# Substitutions in a nanobody against a TetR/AcrR family regulator

The target was a TetR/AcrR family transcriptional regulator from Alphaproteobacteria.

Target sequence: MDATLVAQLDIPGMRPAKQKRSRDLVAELMRAGLALLKDRDFDRLSIADLCAATNITVGSFYARFDGKEAYIRALQSGVVEEARRAMRRDYRADIAWPRGLAGFIEWIVGTSVAWNRRYEGLVRASLRQAGRDPAAWTPLRELGQERVALALPIALSLLGRPPVVGDEDAIRFAFQILSGTVNNMILINPGPFSIHDEATPRMLSRAMLKLIEG

Starting binder, a nanobody numbered sequentially along its chain: QVQLQESGGGLVQPGGSLRLSCAASGLTIRDDAMGWFRQAPGKEREFVAMITPGFGYTDYADSVKGRFTISRDNGKNTVYLQMDSLKPEDTAVYYCAAAFGGPYFGNKPEYYDSWGQGTQVTVSS

Predicted complex (target, then binder):
Amino acid sequence: MDATLVAQLDIPGMRPAKQKRSRDLVAELMRAGLALLKDRDFDRLSIADLCAATNITVGSFYARFDGKEAYIRALQSGVVEEARRAMRRDYRADIAWPRGLAGFIEWIVGTSVAWNRRYEGLVRASLRQAGRDPAAWTPLRELGQERVALALPIALSLLGRPPVVGDEDAIRFAFQILSGTVNNMILINPGPFSIHDEATPRMLSRAMLKLIEG
Amino acid sequence: QVQLQESGGGLVQPGGSLRLSCAASGLTIRDDAMGWFRQAPGKEREFVAMITPGFGYTDYADSVKGRFTISRDNGKNTVYLQMDSLKPEDTAVYYCAAAFGGPYFGNKPEYYDSWGQGTQVTVSS
């Protein structure tokens, strides 16, 4: 999360940061909030705690944000934009993927699990908000849709055979299983595997590969 | 606060071995791409080795394949570079680097967000 990214955010209830000092302040607030969300629920995150963690006044917070809800939406947009930029950089057809489709899927799952571990608190807050307001999930839903759009042609090219009817749906649904399983692990953690188990990326990759390959 | 601290550098004869360590704090190395780069005097920083988050797939510069091994210990939050069959051209400052969610091919310095201070490796007869 950096000041250049902050300058591009357009969030209802967030005032534009036109000067470098204002952008740096907002970036620091956003990094601190992400850190606090690792250890606590959004409902228990106070603006006072956030300000204390950053040495930024409550007055300076309200100079940038109308309230806590605008702040969490800015966090979502910032994290989503960072992820979008990384996906566009990394999901490239010109990569000679070792072990073909298996290597590609294992890389996707590994990086997906790592991302969700890092932003687990924000993802949980977003899932809970979506239960009250489905529109709160839109930035994360669109990120997931873009991932599938980037990954689909690559996965098809790595099948080692001409694509047939049903291959696109199998690939799309494999990503739905990945996202749905990870979200359920974060929100409810029903077991037997959690997002934090070392086996989780292996098990998810195996399931996706079997679905795609038959 | 992310910090990467390299150690294990020193003077070694050609054909010798060294093991570099990179202790990390403020991040979980399991979830980051970790890399080793090196810089000889008057040259650009060059890729040596990297390990991906999660599965721990590795990649190496051609010049070190078969001689160097990157590894990590998640319990100690430490990345290692085992360097065997050292040559005078391996003489450089070696840097540990970390990238959140890192690319599959992490062979460019601009992909890495955090850097250590470096440790000197000198290979001379």
């Amino acid at each position: 999360m950096d000041a250049t990214l902050v300058a591009q955010l357009d969030i209802p209830g967030m005032r534009p940061a036109k000067q470098k000092r204002s952008r740096d302040l907002v970036a620091e607030l956003m990094r601190a909030g992400l850190a606090l969300l690792k250890d606590r629920d959004f409902d228990r995150l106070s603006i006072a705690d956030l300000c204390a963690a950053t040495n930024i006044t409550v007055g300076s917070f309200y100079a940038r944000f109308d309230g806590k809800e605008a702040y969490i939406r800015a966090l979502q947009s910032g994290v989503v934009e960072e992820a979008r930029r990384a996906m566009r950089r990394d999901y490239r057809a010109d990569i000679a993927w070792p072990r073909g489709l298996a290597g590609f899927i294992e890389w996707i799952v590994g990086t997906s699990v790592a991302w969700n571990r890092r932003y687990e608190g924000l993802v949980r807050a977003s899932l809970r908000q979506a239960g009250r307001d489905p529109a709160a999930w839109t930035p994360l839903r669109e990120l997931g849709q873009e991932r599938v759009a980037l990954a689909l042609p690559i996965a098809l090219s790595l099948l080692g055979r001409p694509p047939v009817v049903g291959d696109e749906d199998a690939i799309r649904f494999a990503f739905q299983i990945l996202s749905g399983t990870v979200n359920n692990m974060i929100l409810i953690n029903p077991g037997p595997f959690s997002i934090h188990d070392e086996a989780t990326p292996r098990m998810l990759s195996r399931a996706m590969l079997k679905l795609i390959e038959g | 606060q992310v910090q990467l601290q390299e150690s294990g550098g020193g003077l070694v004869q050609p054909g010798g071995s060294l093991r570099l360590s990179c202790a990390a704090s403020g991040l979980t190395i399991r979830d980051d791409a970790m890399g080793w780069f090196r810089q000889a005097p008057g040259k650009e920083r060059e890729f040596v080795a990297m390990i991906t988050p999660g599965f721990g797939y590795t990649d190496y510069a051609d010049s070190v394949k078969g001689r160097f091994t990157i590894s990590r210990d998640n319990g100690k939050n430490t990345v290692y570079l085992q360097m065997d069959s050292l040559k005078p051209e391996d003489t450089a400052v070696y840097y540990c680097a970390a990238a959140f969610g890192g690319p599959y091919f992490g062979n460019k310095p601009e992909y890495y967000d955090s850097w250590g201070q470096g440790t000197q490796v000198t290979v001379s007869s």

All structures and binding outcomes here were predicted by a computer model, and none was measured.

## 1. F100→D

Introducing F100→D into the binder's CDR3 loop was predicted to lower binding sharply. F100 had rested against target W115, R118 and Y119, and the mutant could not be placed on the target with confidence. Aspartate might have seemed a good partner for the arginine, but it is short and costly to remove from water, so it was probably a poor replacement for a ring among aromatic neighbours. The starting design remained the template, the best design so far and the basis for the next mutant.

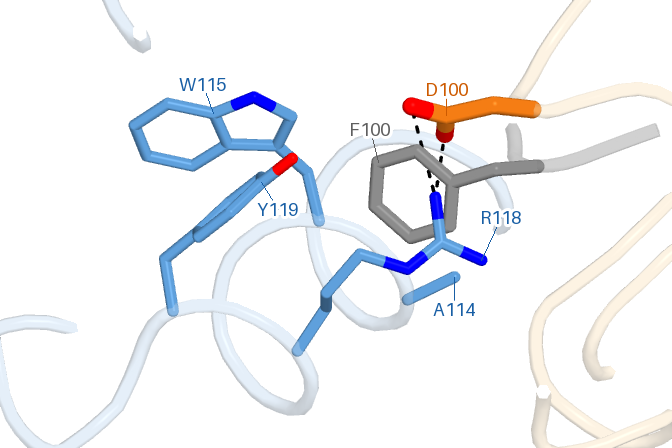
F100→D beside target A114, W115, R118 and Y119, with the old side chain in gray, the new one in orange and target residues in blue. Throughout, dashed lines are the polar contacts of just the one model drawn; the text goes by what most predictions agree on, which may be fewer bonds.

## 2. D31→M + D32→W + F100→D

The predicted effect of D31→M + D32→W + F100→D on binding was strongly negative. In the template's CDR1, D31 touched target A114 and formed a salt bridge with target R117, while D32 formed one with target R118. Methionine and tryptophan could not supply those charge pairs, and no reliable binding mode emerged. Because F100→D had been very damaging alone, the cost of the CDR1 substitutions could not be judged. The template was unchanged.

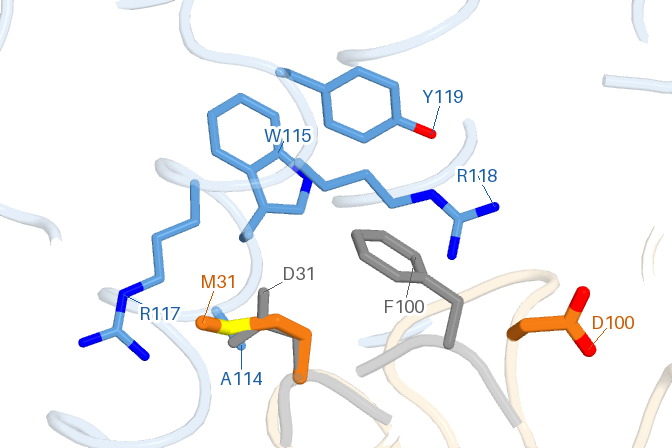
D31→M and F100→D, overlaid on the template's pose, with target A114, W115, R117, R118 and Y119.

## 3. G54→N

Per the model, G54→N in CDR2 probably enhanced recognition of the target, and by a wide margin. The glycine had made no lasting contact. Asparagine settled against target G110 and P201 and hydrogen-bonded to the G110 backbone and to target R117. An amide can both donate and accept hydrogen bonds, which likely suited a spot where exposed backbone lay near an arginine. This mutant became the template.

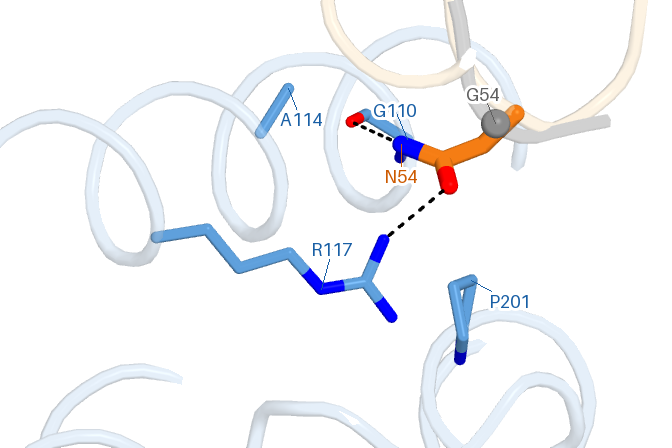
G54→N with target G110, A114, R117 and P201.

## 4. Y104→P

Introduced into CDR3, Y104→P gave an improved predicted affinity. Tyrosine had lain against target I95, W97 and W107; proline kept those partners and also reached target D90. A large aromatic side chain was evidently unnecessary here. Proline's compact ring can sit well against tryptophan, and its restricted backbone may also have steadied the loop. The substitution joined N54 in the template.

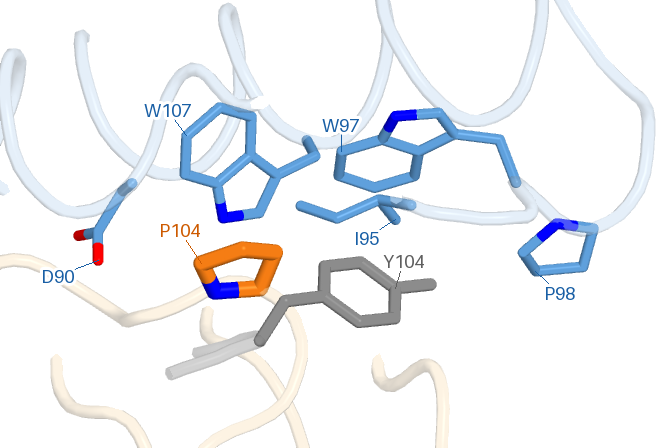
Y104→P among target D90, I95, W97, P98 and W107.

## 5. D32→N

Introducing D32→N was expected to lower binding. In this template D32 only grazed target R118, whereas asparagine held no persistent contact, and binder F100 also lost touch with target Y119. The two side chains are nearly the same size, so the missing negative charge was the likely cause: attraction to an arginine can matter even without close contact. The template kept D32.

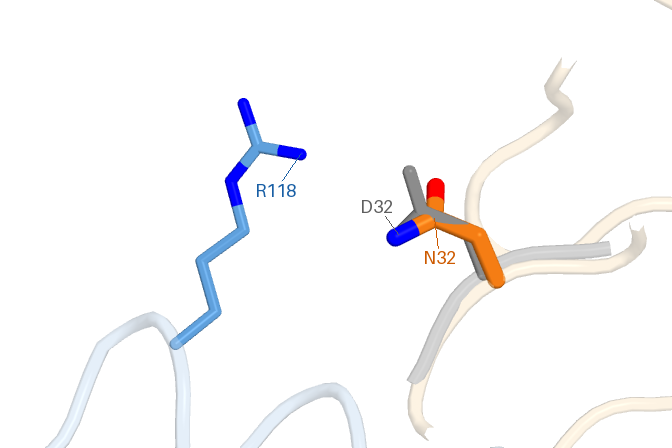
D32→N next to target R118.

## 6. N54→L

The computed effect of N54→L on binding was markedly negative. Leucine still touched target G110 and added V113, but it gave up target P201 and the hydrogen bonds to the G110 backbone and R117. Elsewhere, binder Y57 traded packing against target P98 for R99, and binder F105 left target I95. Since both glycine and the similarly sized leucine fell far short of asparagine, the advantage probably came from polar bonding more than from filling space. N54 stayed.

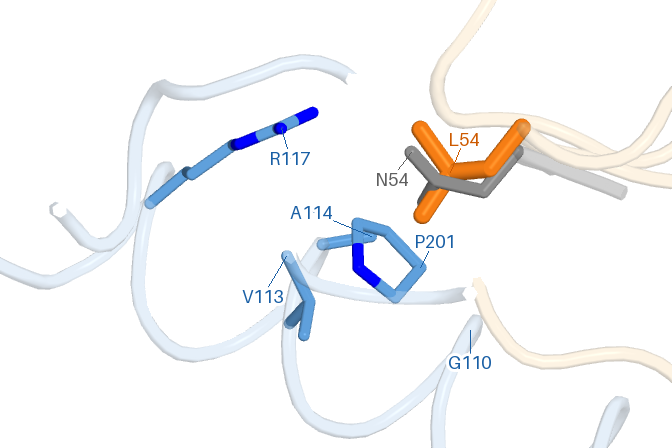
N54→L with target G110, V113, A114, R117 and P201.

## 7. Y111→W

According to the model, Y111→W in CDR3 probably impaired recognition. Both tyrosine and tryptophan leaned on target R89, so the larger ring gained no new partner. The contacts did not explain the decline, and the template retained Y111.

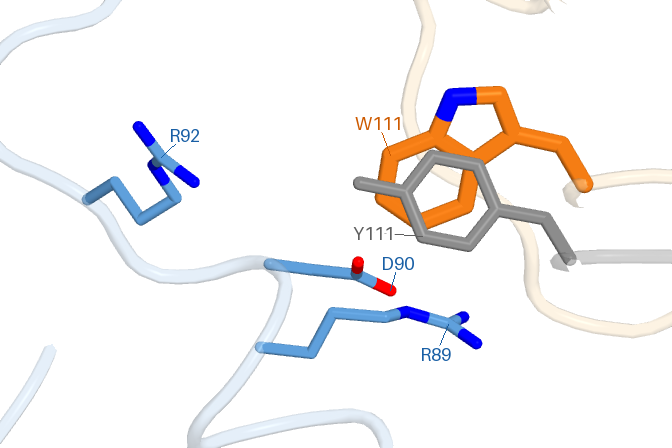
Y111→W near target R89, D90 and R92.

## 8. N54→G + G101→R + F105→G

Introduced together, N54→G + G101→R + F105→G severely compromised the predicted affinity. The mutant had no dependable pose, so only the old contacts could be read. It lacked the side chain with which N54 had bonded to target G110 and R117, and the ring that F105 had laid on target I95. It also carried a long, charged residue where G101 had just brushed target D90. The earlier results at binder position 54 made that reversal a likely contributor, but the shares could not be separated. None of the three was kept.

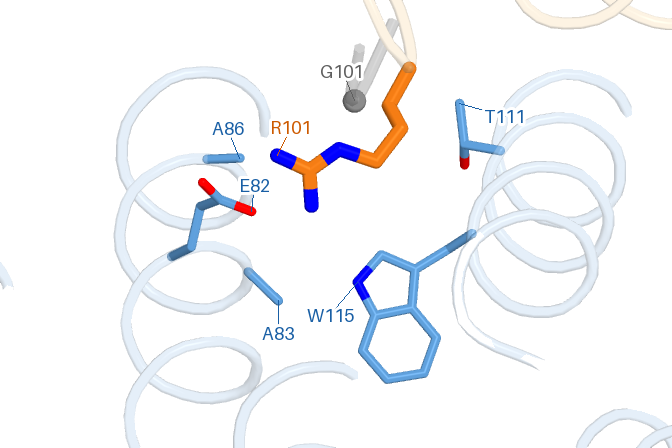
G101→R with target E82, A83, A86, T111 and W115.

## 9. G101→L + G106→A + K108→R

Introducing G101→L + G106→A + K108→R into CDR3 was predicted to raise binding. Where glycine had hardly met the target, L101 nestled against target E82, A86 and W115, and its backbone hydrogen-bonded to target R89. Binder F100 also gained contact with target E82, although binder Y57 and Y111 lost their packing against target P98 and R89, respectively.

Binder positions 106 and 108 had no stable contact before or after. Leucine covering a partly nonpolar helical surface was thus the most plausible source of the gain, though this mutant alone could not establish it. All three substitutions entered the template.

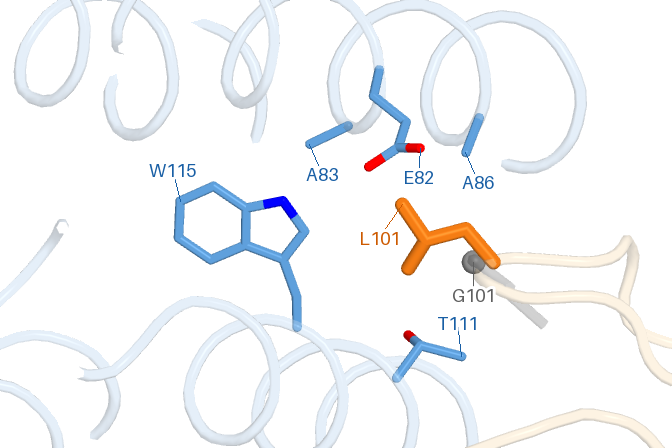
G101→L with target E82, A83, A86, T111 and W115.

## 10. G102→L

The modelled effect of G102→L on binding was strongly negative. Like the glycine, leucine only skimmed target R89, D90 and W107. Its neighbours shifted, however: binder F100 and L101 both lost target E82, and contact with target D90 passed from binder P104 to P103. Glycine can adopt backbone angles unfavorable to other residues, and the loop may have needed that freedom, or simply the space, to seat its other side chains. G102 was retained.

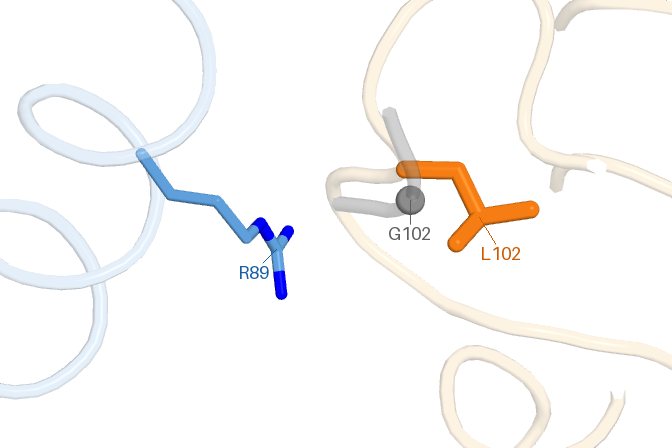
G102→L beside target R89.

## 11. P103→L

Per the model, P103→L probably weakened recognition. Proline had rested on target R89, while leucine instead met target D90, W97 and W107. Binder L101 gained target T111, binder F105 gained target W97, and the binder's G102 backbone bonded to target W107.

In exchange, L101 lost target E82 and its hydrogen bond to target R89, and binder F55 lost target G110. The new contacts apparently did not repay the disturbance to the old ones, and the template kept its proline.

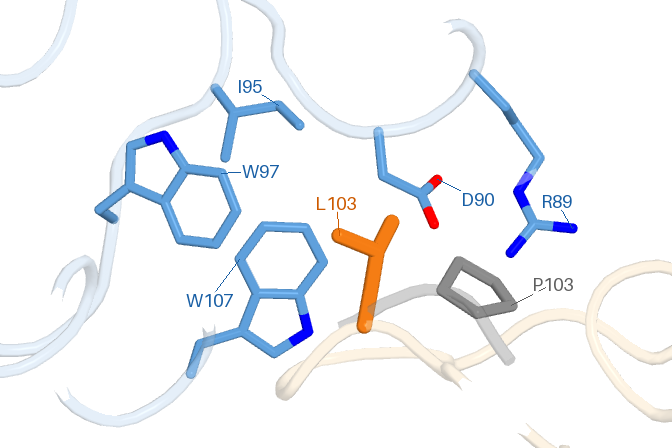
P103→L among target R89, D90, I95, W97 and W107.

## 12. P103→S

Placed in the binder, P103→S gave a reduced predicted affinity. Serine exchanged proline's contact with target R89 for a hydrogen bond to target D90, which binder P104 no longer packed against. Binder L101, G102 and F105 made the same new contacts as in the leucine mutant. That a small polar residue and a larger nonpolar one caused similar shifts suggested that proline's hold on the loop shape was what mattered. P103 again stayed.

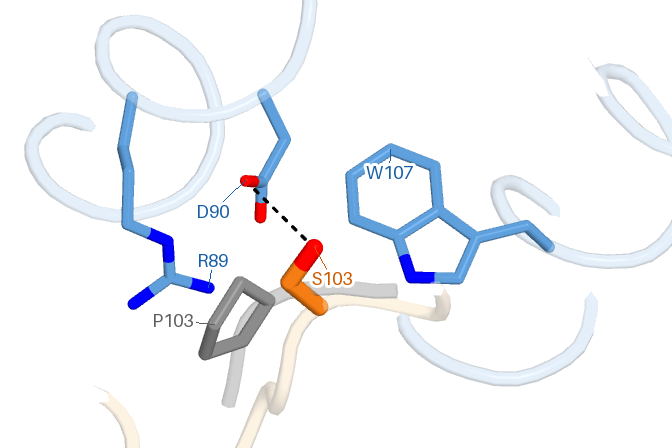
P103→S with target R89, D90 and W107.

## 13. R30→Q

Introducing R30→Q into CDR1 was predicted to leave binding essentially intact. R30 had packed against target R117, bringing like charges close, and had hydrogen-bonded to the backbone of target H196. Glutamine made only glancing contact with target R117 and E198, while binder N74 gained a hydrogen bond to E198. Relief from repulsion and the new bond may have offset the lost contacts. With no clear gain, the template kept R30.

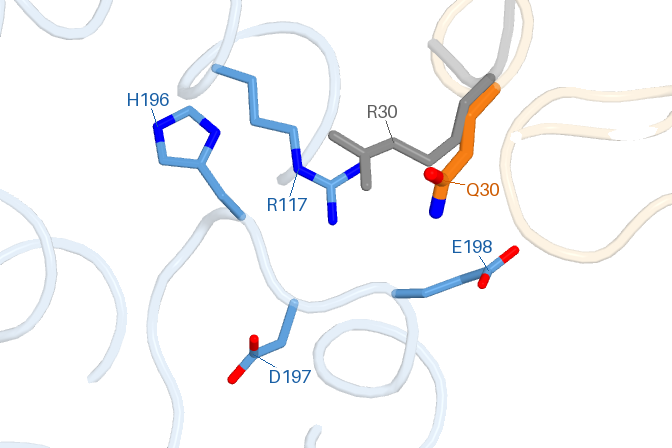
R30→Q near target R117, H196, D197 and E198.

## 14. D31→Y + G102→E + Y111→K

The predicted effect of D31→Y + G102→E + Y111→K on binding was heavily negative. Y31 lay against target R117 and R118, replacing aspartate's salt bridge to R117 and contact with target A114. At binder positions that had scarcely touched the target, E102 packed against target W107 and bonded to it through the backbone, and K111 formed a salt bridge with target D90. Binder P104 and F105 also gained target I95 and A96, respectively.

Packing was lost, however, in every CDR: binder R30 from target R117, binder Y57 from target E106, and binder L101 from target E82. Removing the D31 charge or the G102 flexibility could have outweighed the additions, but no single substitution could be blamed. The template stood.

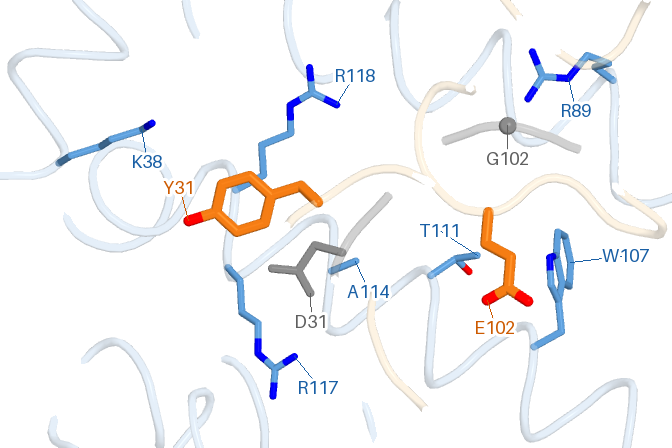
D31→Y and G102→E with target residues including R89, W107, A114, R117 and R118.

## 15. L101→G

In the model, L101→G probably impaired recognition. Glycine kept only a faint touch on target R89, losing the hydrogen bond there and leucine's packing against target E82, A86 and W115. Binder F100, P103 and P104 also lost target E82, R89 and D90, respectively, although the binder's G102 backbone gained a bond to target W107. Because binder A106 and R108 remained, this mutant isolated the leucine and supported its contribution to the earlier gain. L101 was kept.

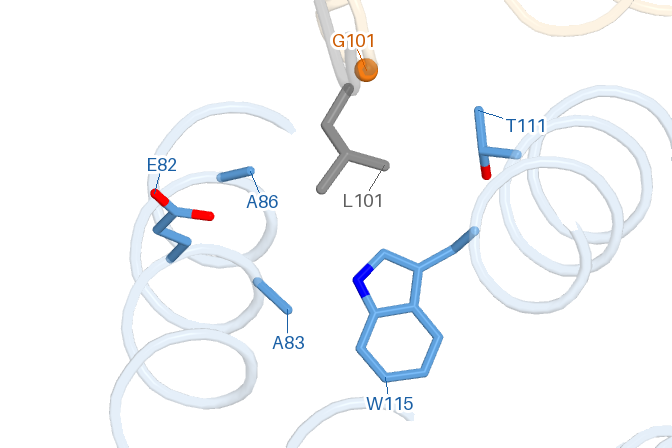
L101→G with target E82, A83, A86, T111 and W115.

## The final design and what the predictions favored

The best design was mutant 9, which carried G54→N + G101→L + Y104→P + G106→A + K108→R relative to the start. It was predicted to bind far better than the starting nanobody, and its interface was modelled with confidence.

Final sequence: QVQLQESGGGLVQPGGSLRLSCAASGLTIRDDAMGWFRQAPGKEREFVAMITPNFGYTDYADSVKGRFTISRDNGKNTVYLQMDSLKPEDTAVYYCAAAFLGPPFANRPEYYDSWGQGTQVTVSS

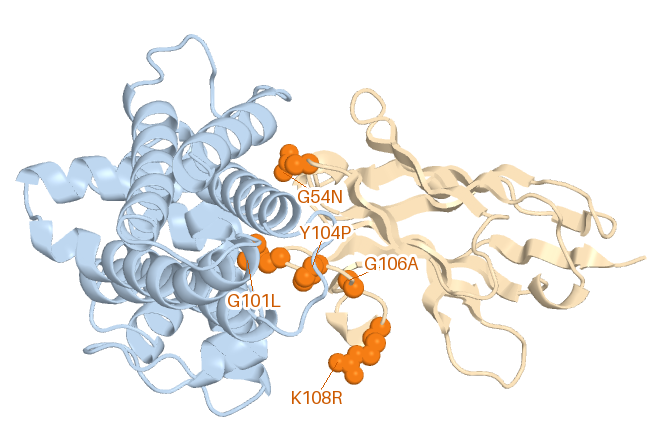
The whole final complex, with the target in pale blue, the binder in pale orange and side chains that differ from the start as orange spheres.

In CDR1, the predictions favored acidic residues facing target R117 and R118. Binder D31 and D32 both formed salt bridges in the final complex, though only D32 was tested alone, and position 30 accepted either arginine or glutamine. In CDR2, they favored a small amide at position 54, able to bond to the target's G110 backbone and R117. Binder F55 and Y57 added aromatic packing and hydrogen bonds around target E106, but were never varied.

In CDR3, the predictions favored an aromatic ring at 100 and a nonpolar side chain at 101, both against the surface around target W115. These were followed by G102, P103 and P104, which probably shaped the loop to meet target R89, D90, W97 and W107, and by F105 against target I95 and P98.

The changes to avoid in the binder, by these predictions, were aspartate at 100, loss of the charge at 32 or the hydrogen bonds at 54, bulk at 102, replacement of P103 and tryptophan at 111. Several mutants gained contacts and still fared worse, so a new contact always had to be weighed against those it displaced.